Engineer: The target is a bacterial site-specific integrase, with this sequence: MKSLIISTVEAYLESLHERGYKNNTVMQYRIDLMKAAEFLKKYRQVKEIMPHQIERFLQSDALLLGRRGERLAPRTVQRTLRVLRQYLIWLQDNKWRRVEYLLDVLERAGTSGFGDE

The starting minibinder is: SIEEVEELIEELGNSWDKFEDFYEALVDALKEIGSEKADELIEKAKEIEMEVANVFGKLYDILYDLLEALQ

Structure prediction before any mutation:
């Protein structure tokens, strides 16, 4: 069965509704997660997400800059990365794919580059 | 042709799936052994999984760049 990134993102966000998350929270999670999904080419299959793409996302304008090109606050960047981490964990918990090596990339970035906030 | 590149993308995905199946079986076998040496080999295997994933990522980049060029 072919599972597109965008389809799994929608399934994840729907699972949050089913677990009782408030609509505003799910809307914020959608905004954060779509930054990553667009960067990862959301119409590709979820199994195609590879560590080098996560590395590139971590250094990307899509993560680091706002809509007018302004540098986002570290708290905003970290919120986006937290949502991405939760989505990746959900993928593995729901048997879509293994993600441990992707999570390792996020963890190393927190140790090396995003720890100043 | 576009169709040929799309078939290669699918074949690459199938190969990735087979590698991940082998990797999981390898780690499961090492965990069943449970020795200090097996734990060291599990860590080495995790590093190799990351390296292989990066190689597959580069191959996906090539195929999608080619697909875009044909469209």
């Amino acid at each position: 069965m072919k599972s597109l990134i965008i389809s799994t993102v929608e399934a994840y966000l729907e699972s949050l509704h089913e677990r009782g998350y408030k609509n505003n929270t799910v809307m914020q999670y959608r905004i954060d997660l779509m930054k990553a999904a667009e960067f990862l080419k959301k119409y590709r299959q979820v199994k195609e997400i590879m560590p080098h793409q996560i590395e590139r996302f971590l250094q990307s304008d899509a993560l680091l800059l706002g809509r007018r090109g302004e540098r986002l606050a570290p708290r905003t960047v970290q919120r986006t990365l937290r949502v991405l981490r939760q989505y990746l964990i959900w993928l593995q918990d729901n048997k879509w794919r293994r993600v441990e090596y992707l999570l390792d990339v996020l963890e190393r970035a927190g140790t090396s580059g995003f720890g100043d906030e | 042709s576009i169709e040929e590149v799309e078939e290669l993308i699918e074949e690459l995905g199938n190969s990735w799936d087979k590698f991940e199946d082998f990797y999981e079986a390898l780690v499961d076998a090492l965990k069943e052994i449970g020795s200090e040496k097996a734990d060291e080999l599990i860590e080495k295997a995790k590093e190799i999984e990351m390296e292989v994933a990066n190689v597959f990522g580069k191959l996906y980049d090539i195929l999608y760049d080619l697909l875009e060029a044909l469209q």

Analyst: All structures and effects described here come from a predictive model rather than measurement, and real binding may differ.

Engineer: The first round is E49R, in the binder's second helix. What does it do to predicted affinity?

Analyst: It reduces it. Binder E49 forms a salt bridge with target R98 and rests against target Y101. Arginine keeps the Y101 contact but pairs with target E100 instead. Binder E20 and Y23 also lose R98, though binder E24 picks it up. The new charge pairs apparently don't repay the loss of the original arrangement.

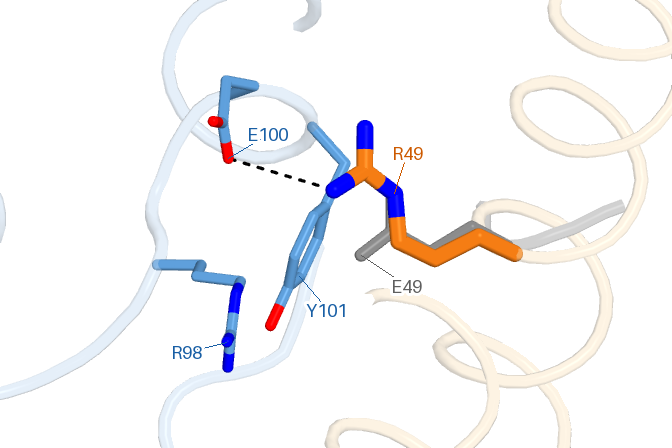
E49R beside target R98, E100 and Y101, with the old side chain in gray, the new one in orange and target residues in blue. In every panel, a dashed line is a polar contact in that particular model; some don't hold up in repeat predictions, and the text doesn't count them.

Engineer: Does E49F make the starting design a weaker binder in the model?

Analyst: Yes, much weaker. Phenylalanine lies against target Y101 but cannot form the salt bridge to target R98, and binder A53 loses its own contact with Y101. A bulky ring may disturb the close fit around that tyrosine.

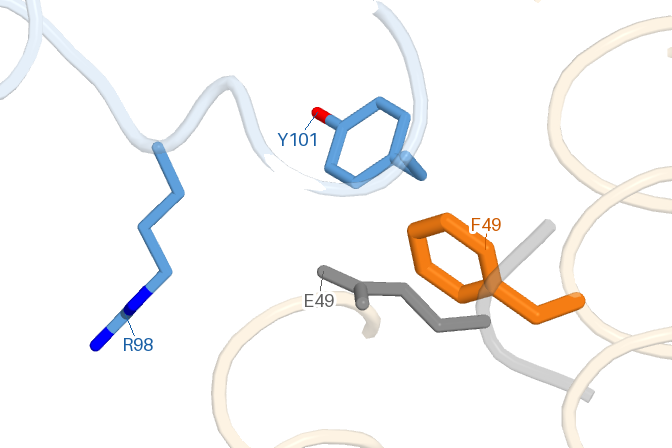
E49F with target R98 and Y101.

Engineer: Where does Y23D, in the binder's first helix, land relative to the running best?

Analyst: Far below it in predicted binding. Binder Y23 lies against target R98. Aspartate forms a salt bridge there instead, while binder E20 loses its bridge and binder A53 loses target Y101. Opposite charge is evidently not enough, and the arginine may be better served by a broad aromatic surface.

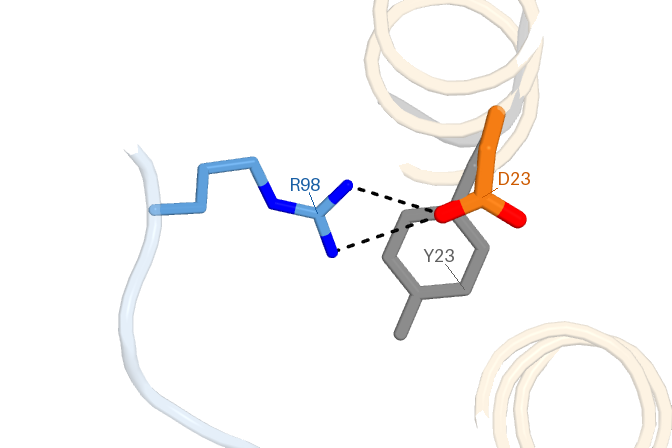
Y23D with target R98.

Engineer: What does E20I, in the same helix, do to expected affinity?

Analyst: It lowers it. The salt bridge from binder E20 to target R98 gives way to simple packing, and binder M50 loses touch with target V105. A hydrophobic side chain may be a poor neighbor for this charged loop residue.

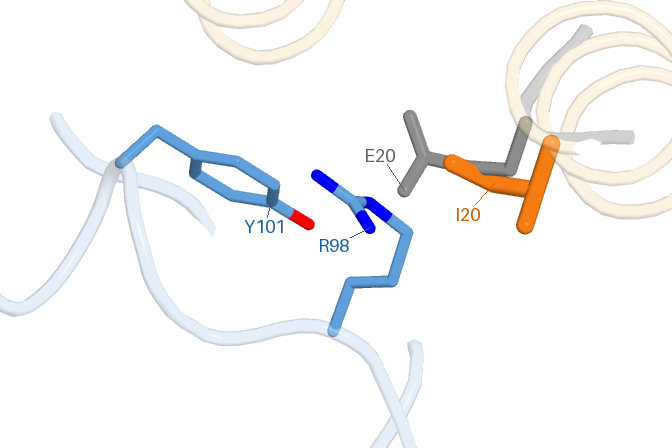
E20I with target R98 and Y101.

Engineer: Is E49M predicted to weaken binding?

Analyst: Yes, greatly. Methionine is flexible and still reaches target Y101, but it has no charge to offer target R98. As with phenylalanine, binder A53 comes away from Y101. Hydrophobic contact alone seems unable to stand in for glutamate.

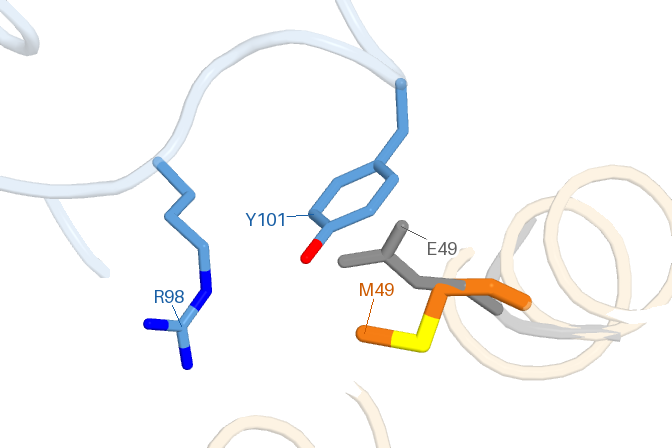
E49M with target R98 and Y101.

Engineer: Where does the model place E24G against the running best?

Analyst: On par, so the starting design stays. Binder E24, in the first helix, only grazes target R98, as does glycine. Elsewhere, binder W16 gains a hydrogen bond to the backbone of target K47, and binder E49 loses its bridge to R98. That bridge may therefore be only part of what makes E49 valuable.

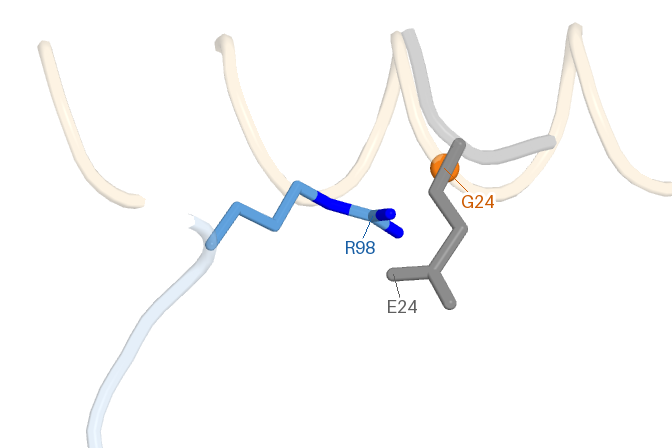
E24G with target R98.

Engineer: How does N14Q affect predicted affinity?

Analyst: It leaves it about the same, and the replacement isn't kept. Binder N14, in the first helix, just brushes target K47, and the longer glutamine finds no lasting partner. There appears to be little to lose at this edge.

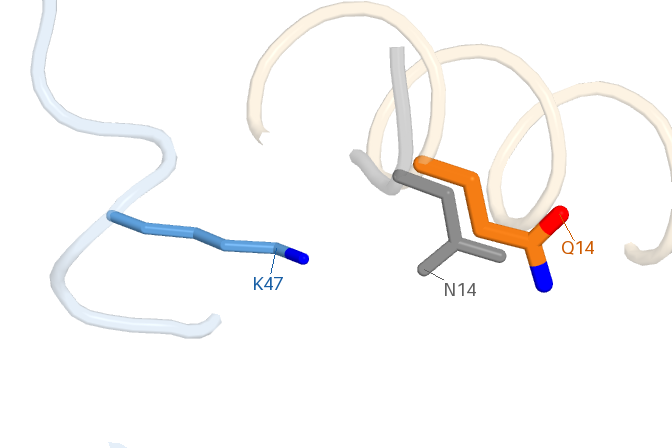
N14Q with target K47.

Engineer: Does G57L, in the binder's second helix, make for weaker computed binding?

Analyst: Yes, far weaker. Binder G57 hydrogen bonds to target H52 through its backbone. With leucine, the model cannot settle on a reliable bound arrangement, so there are no new contacts to interpret. Glycine probably lets the helix approach more closely than a large side chain allows.

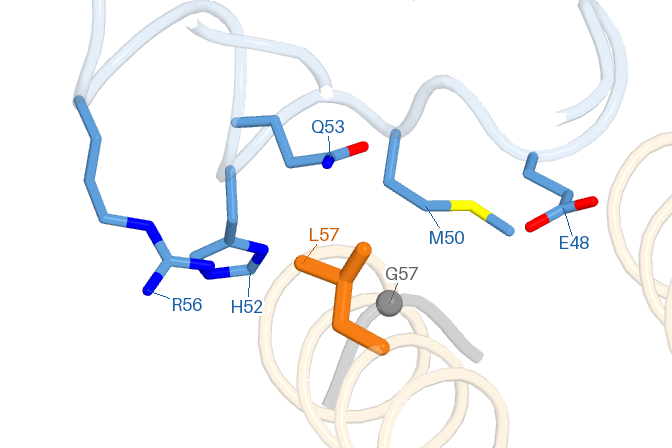
G57L with target E48, M50, H52, Q53 and R56.

Engineer: Where does E20R fall relative to the running best?

Analyst: Below it, by prediction. Where glutamate paired with target R98, arginine presses a second positive charge against it. Binder Y23 and E49 both lose their hold on R98, which suggests that repulsion unsettles the surrounding contacts.

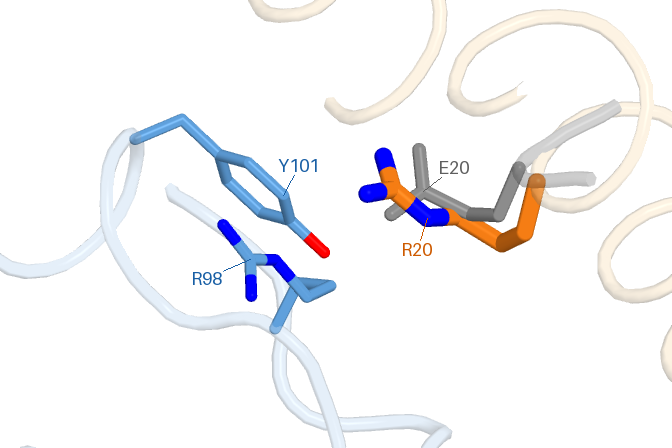
E20R with target R98 and Y101.

Engineer: What does E20K do to modelled affinity?

Analyst: It reduces it. Lysine gives up the bridge to target R98 and only skims target K47. Binder G13 and W16 gain hydrogen bonds to K47, and binder E10 pairs with target K2, but those gains don't rescue it. A positive charge near two basic target residues is plausibly unwelcome.

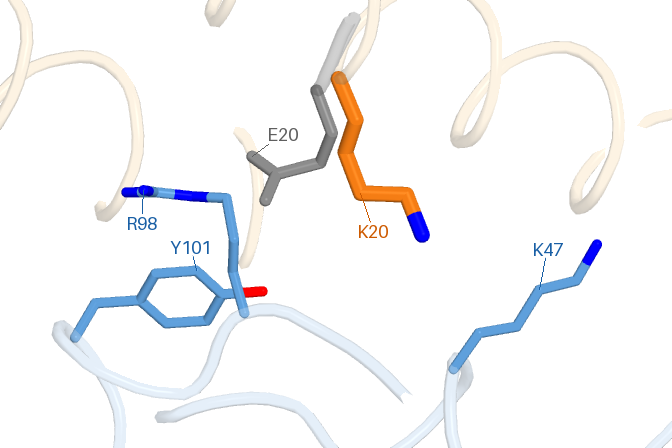
E20K with target K47, R98 and Y101.

Engineer: Is the binder expected to be weaker with E49W?

Analyst: Yes, by a wide margin. Tryptophan keeps the contact with target Y101 and loses the bridge to target R98. Binder E20 and Y23 lose R98 too, while binder E24 gains it. All three hydrophobic replacements here fare worse than arginine, so the position seems to prefer a charged side chain, with glutamate best.

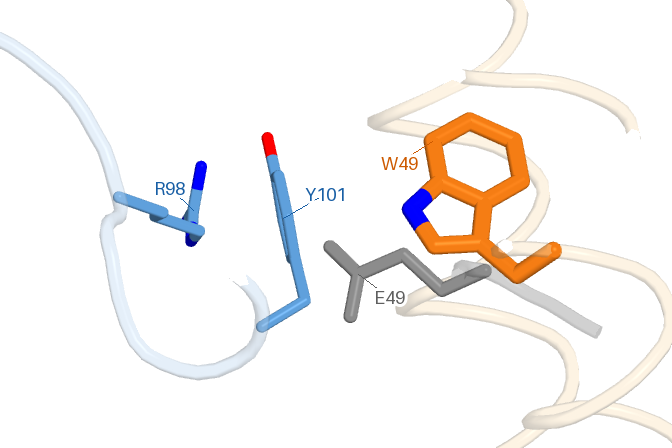
E49W with target R98 and Y101.

Engineer: Where does D61S, in the binder's second helix, land in predicted binding?

Analyst: Below the running best. Binder D61 both hydrogen bonds to target H52 and forms a salt bridge with target R56. Serine, short and neutral, hardly reaches H52 and loses R56 altogether. Giving up both polar links probably accounts for the drop.

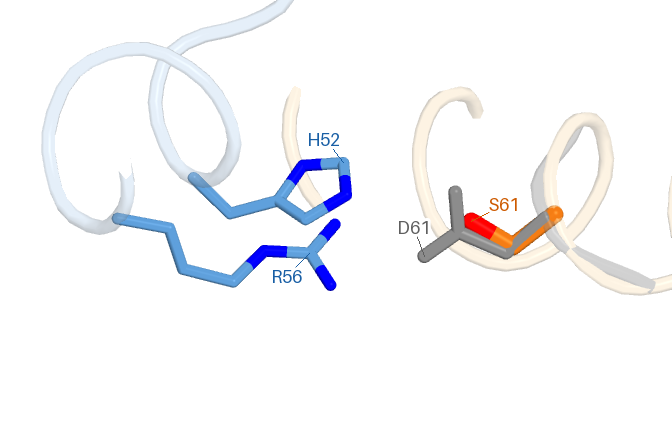
D61S with target H52 and R56.

Engineer: What is the predicted effect of E20L on affinity?

Analyst: A large fall. The bridge to target R98 disappears, and leucine makes no lasting contact in its place. Like isoleucine, it may be too hydrophobic for these surroundings, but the contacts don't explain why it costs so much more.

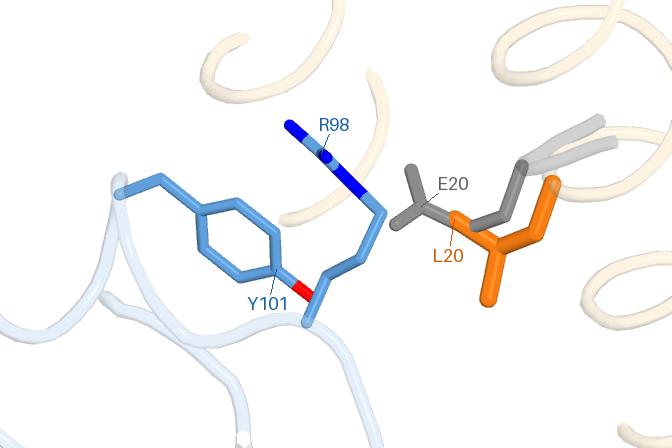
E20L with target R98 and Y101.

Engineer: Does N54I, in the binder's second helix, weaken predicted binding?

Analyst: No, it strengthens it, and this variant becomes the running best. Binder N54 sits against target P51 and hydrogen bonds to the backbone of target H52. Isoleucine gives up that bond and keeps the proline contact. A nonpolar side chain likely suits the proline ring better, and is easier to remove from water than an amide.

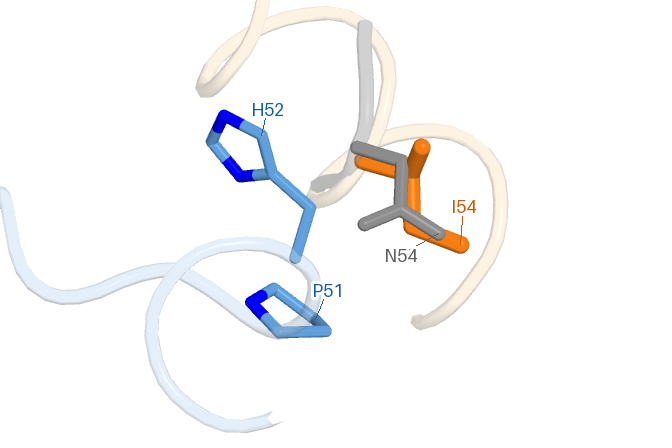
N54I with target P51 and H52.

Engineer: With N54I carried forward, where does A53W land relative to the running best?

Analyst: Far below it in the predictions. Binder A53, in the second helix, nestles against target P51 and Y101. Tryptophan reaches those and also target M50, R97, R98 and L102, but binder W16 loses Y101 and binder M50 loses P51. The big ring probably wedges into a space that alanine already fits, displacing its neighbors.

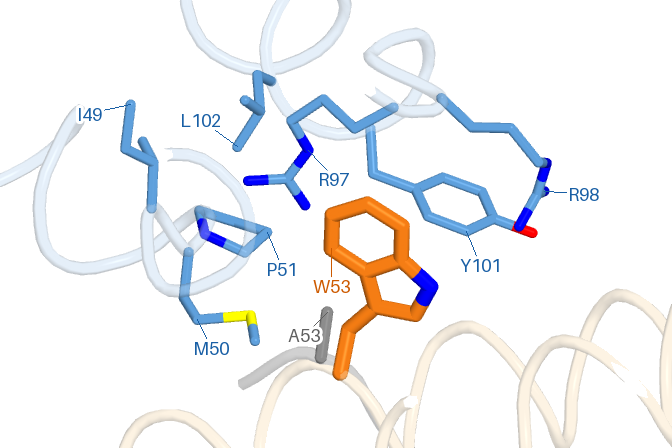
A53W with target I49, M50, P51, R97, R98, Y101 and L102.

Engineer: What does L67E do to computed affinity?

Analyst: It makes little difference and isn't adopted. Binder position 67 is near the end of the second helix, and neither leucine nor glutamate holds a contact with the target. That probably explains why such a sharp change in chemistry is tolerated.

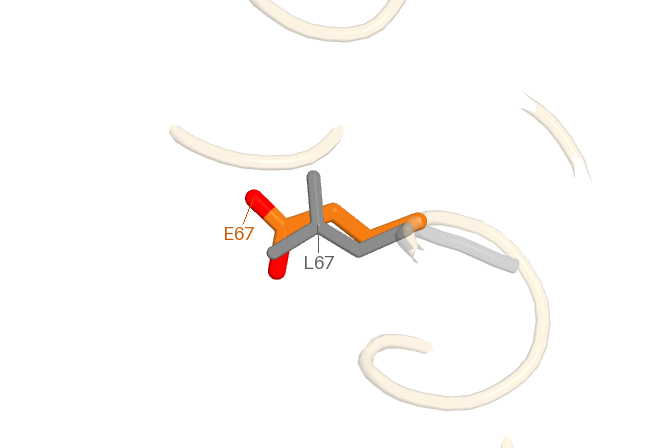
L67E, with no target residue close enough to be drawn.

Engineer: Does adding E20N make the running best weaker in the model?

Analyst: No, stronger, so it joins N54I in the new running best. Asparagine drops the bridge to target R98 and has no steady partner itself. Meanwhile binder W16 settles against target K47 and hydrogen bonds to its backbone, and binder K46 meets target E100. Losing the bridge therefore can't by itself explain the other results at position 20. A small, neutral, polar residue may let its neighbors seat better, though that is uncertain, since E20K gains the same W16 bond and binds less well in the model.

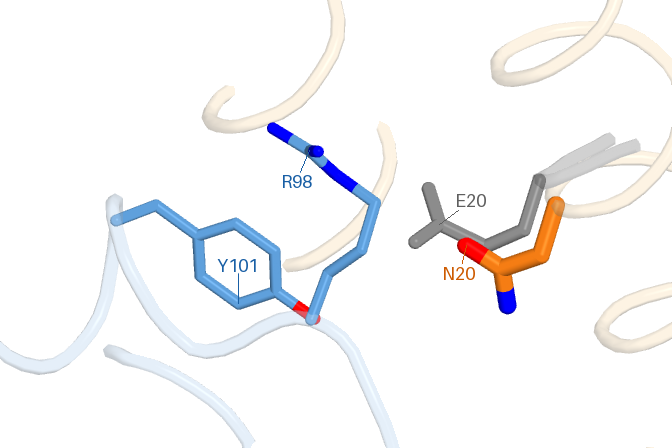
E20N with target R98 and Y101.

Engineer: How does Y23R compare with that running best?

Analyst: It is predicted to fall below it. Arginine still lies against target R98, as tyrosine does, but brings like charges together. With aspartate also unfavorable, the position seems to prefer a neutral ring to a charge of either sign.

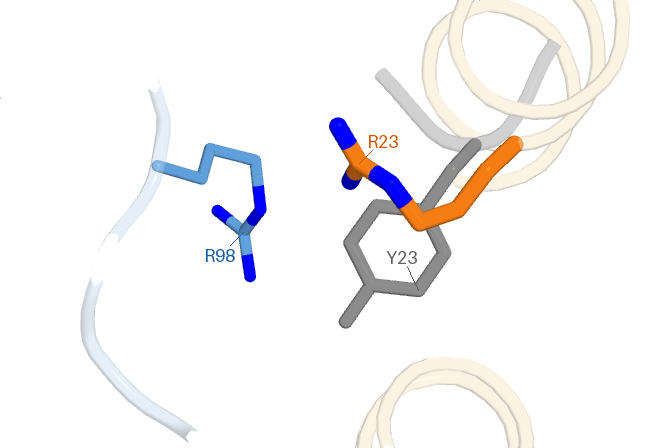
Y23R with target R98.

Engineer: What does K46R, in the binder's second helix, do to expected affinity?

Analyst: It leaves it roughly unchanged, so lysine stays. Binder K46 touches target E100 and forms a salt bridge with it, whereas arginine makes no lasting contact. That pair apparently contributes little.

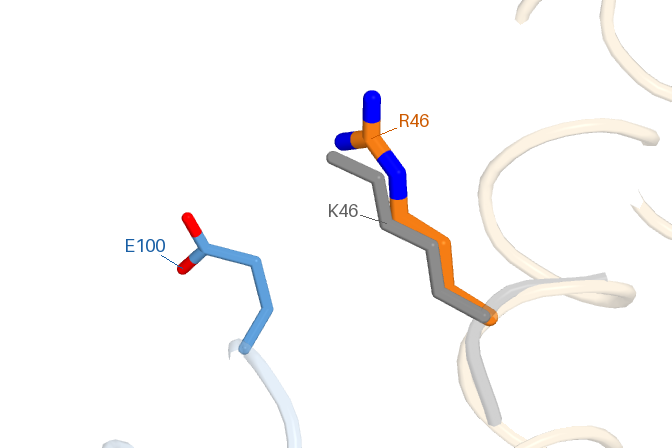
K46R with target E100.

Engineer: Which design is best overall?

Analyst: The one carrying N54I and E20N. It has a confidently modelled interface and is predicted to bind better than the start. Its sequence is: SIEEVEELIEELGNSWDKFNDFYEALVDALKEIGSEKADELIEKAKEIEMEVAIVFGKLYDILYDLLEALQ

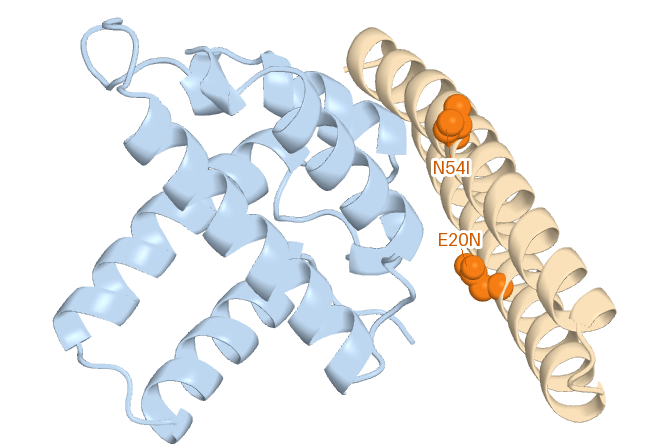
The final complex, with the target in pale blue, the binder in pale orange and the side chains that differ from the start as orange spheres.

Engineer: What does this target want from a binder?

Analyst: The predictions favor a close fit against target P51, H52 and Y101. On the binder, that means a small alanine at 53, glycine at 57 and a hydrophobic isoleucine at 54. Around target R98, they favor glutamate at binder 49, tyrosine at 23 and a neutral asparagine at 20. Aspartate at binder 61 serves target H52 and R56.

Binder W16, D17, M50, Y60 and Y64 supply further contacts, with target R44, K47, E48, M50, P51 and Y101 among them, but no replacement tests their importance. Binder positions 14, 24, 46 and 67 tolerate the one replacement tried at each.

The predictions argue against bulk at binder 53 or 57, hydrophobic or positive side chains at 20 or 49, a charge at 23, and loss of the acid at 61. On this surface, they favor preserving the snug fit over adding contacts or salt bridges for their own sake.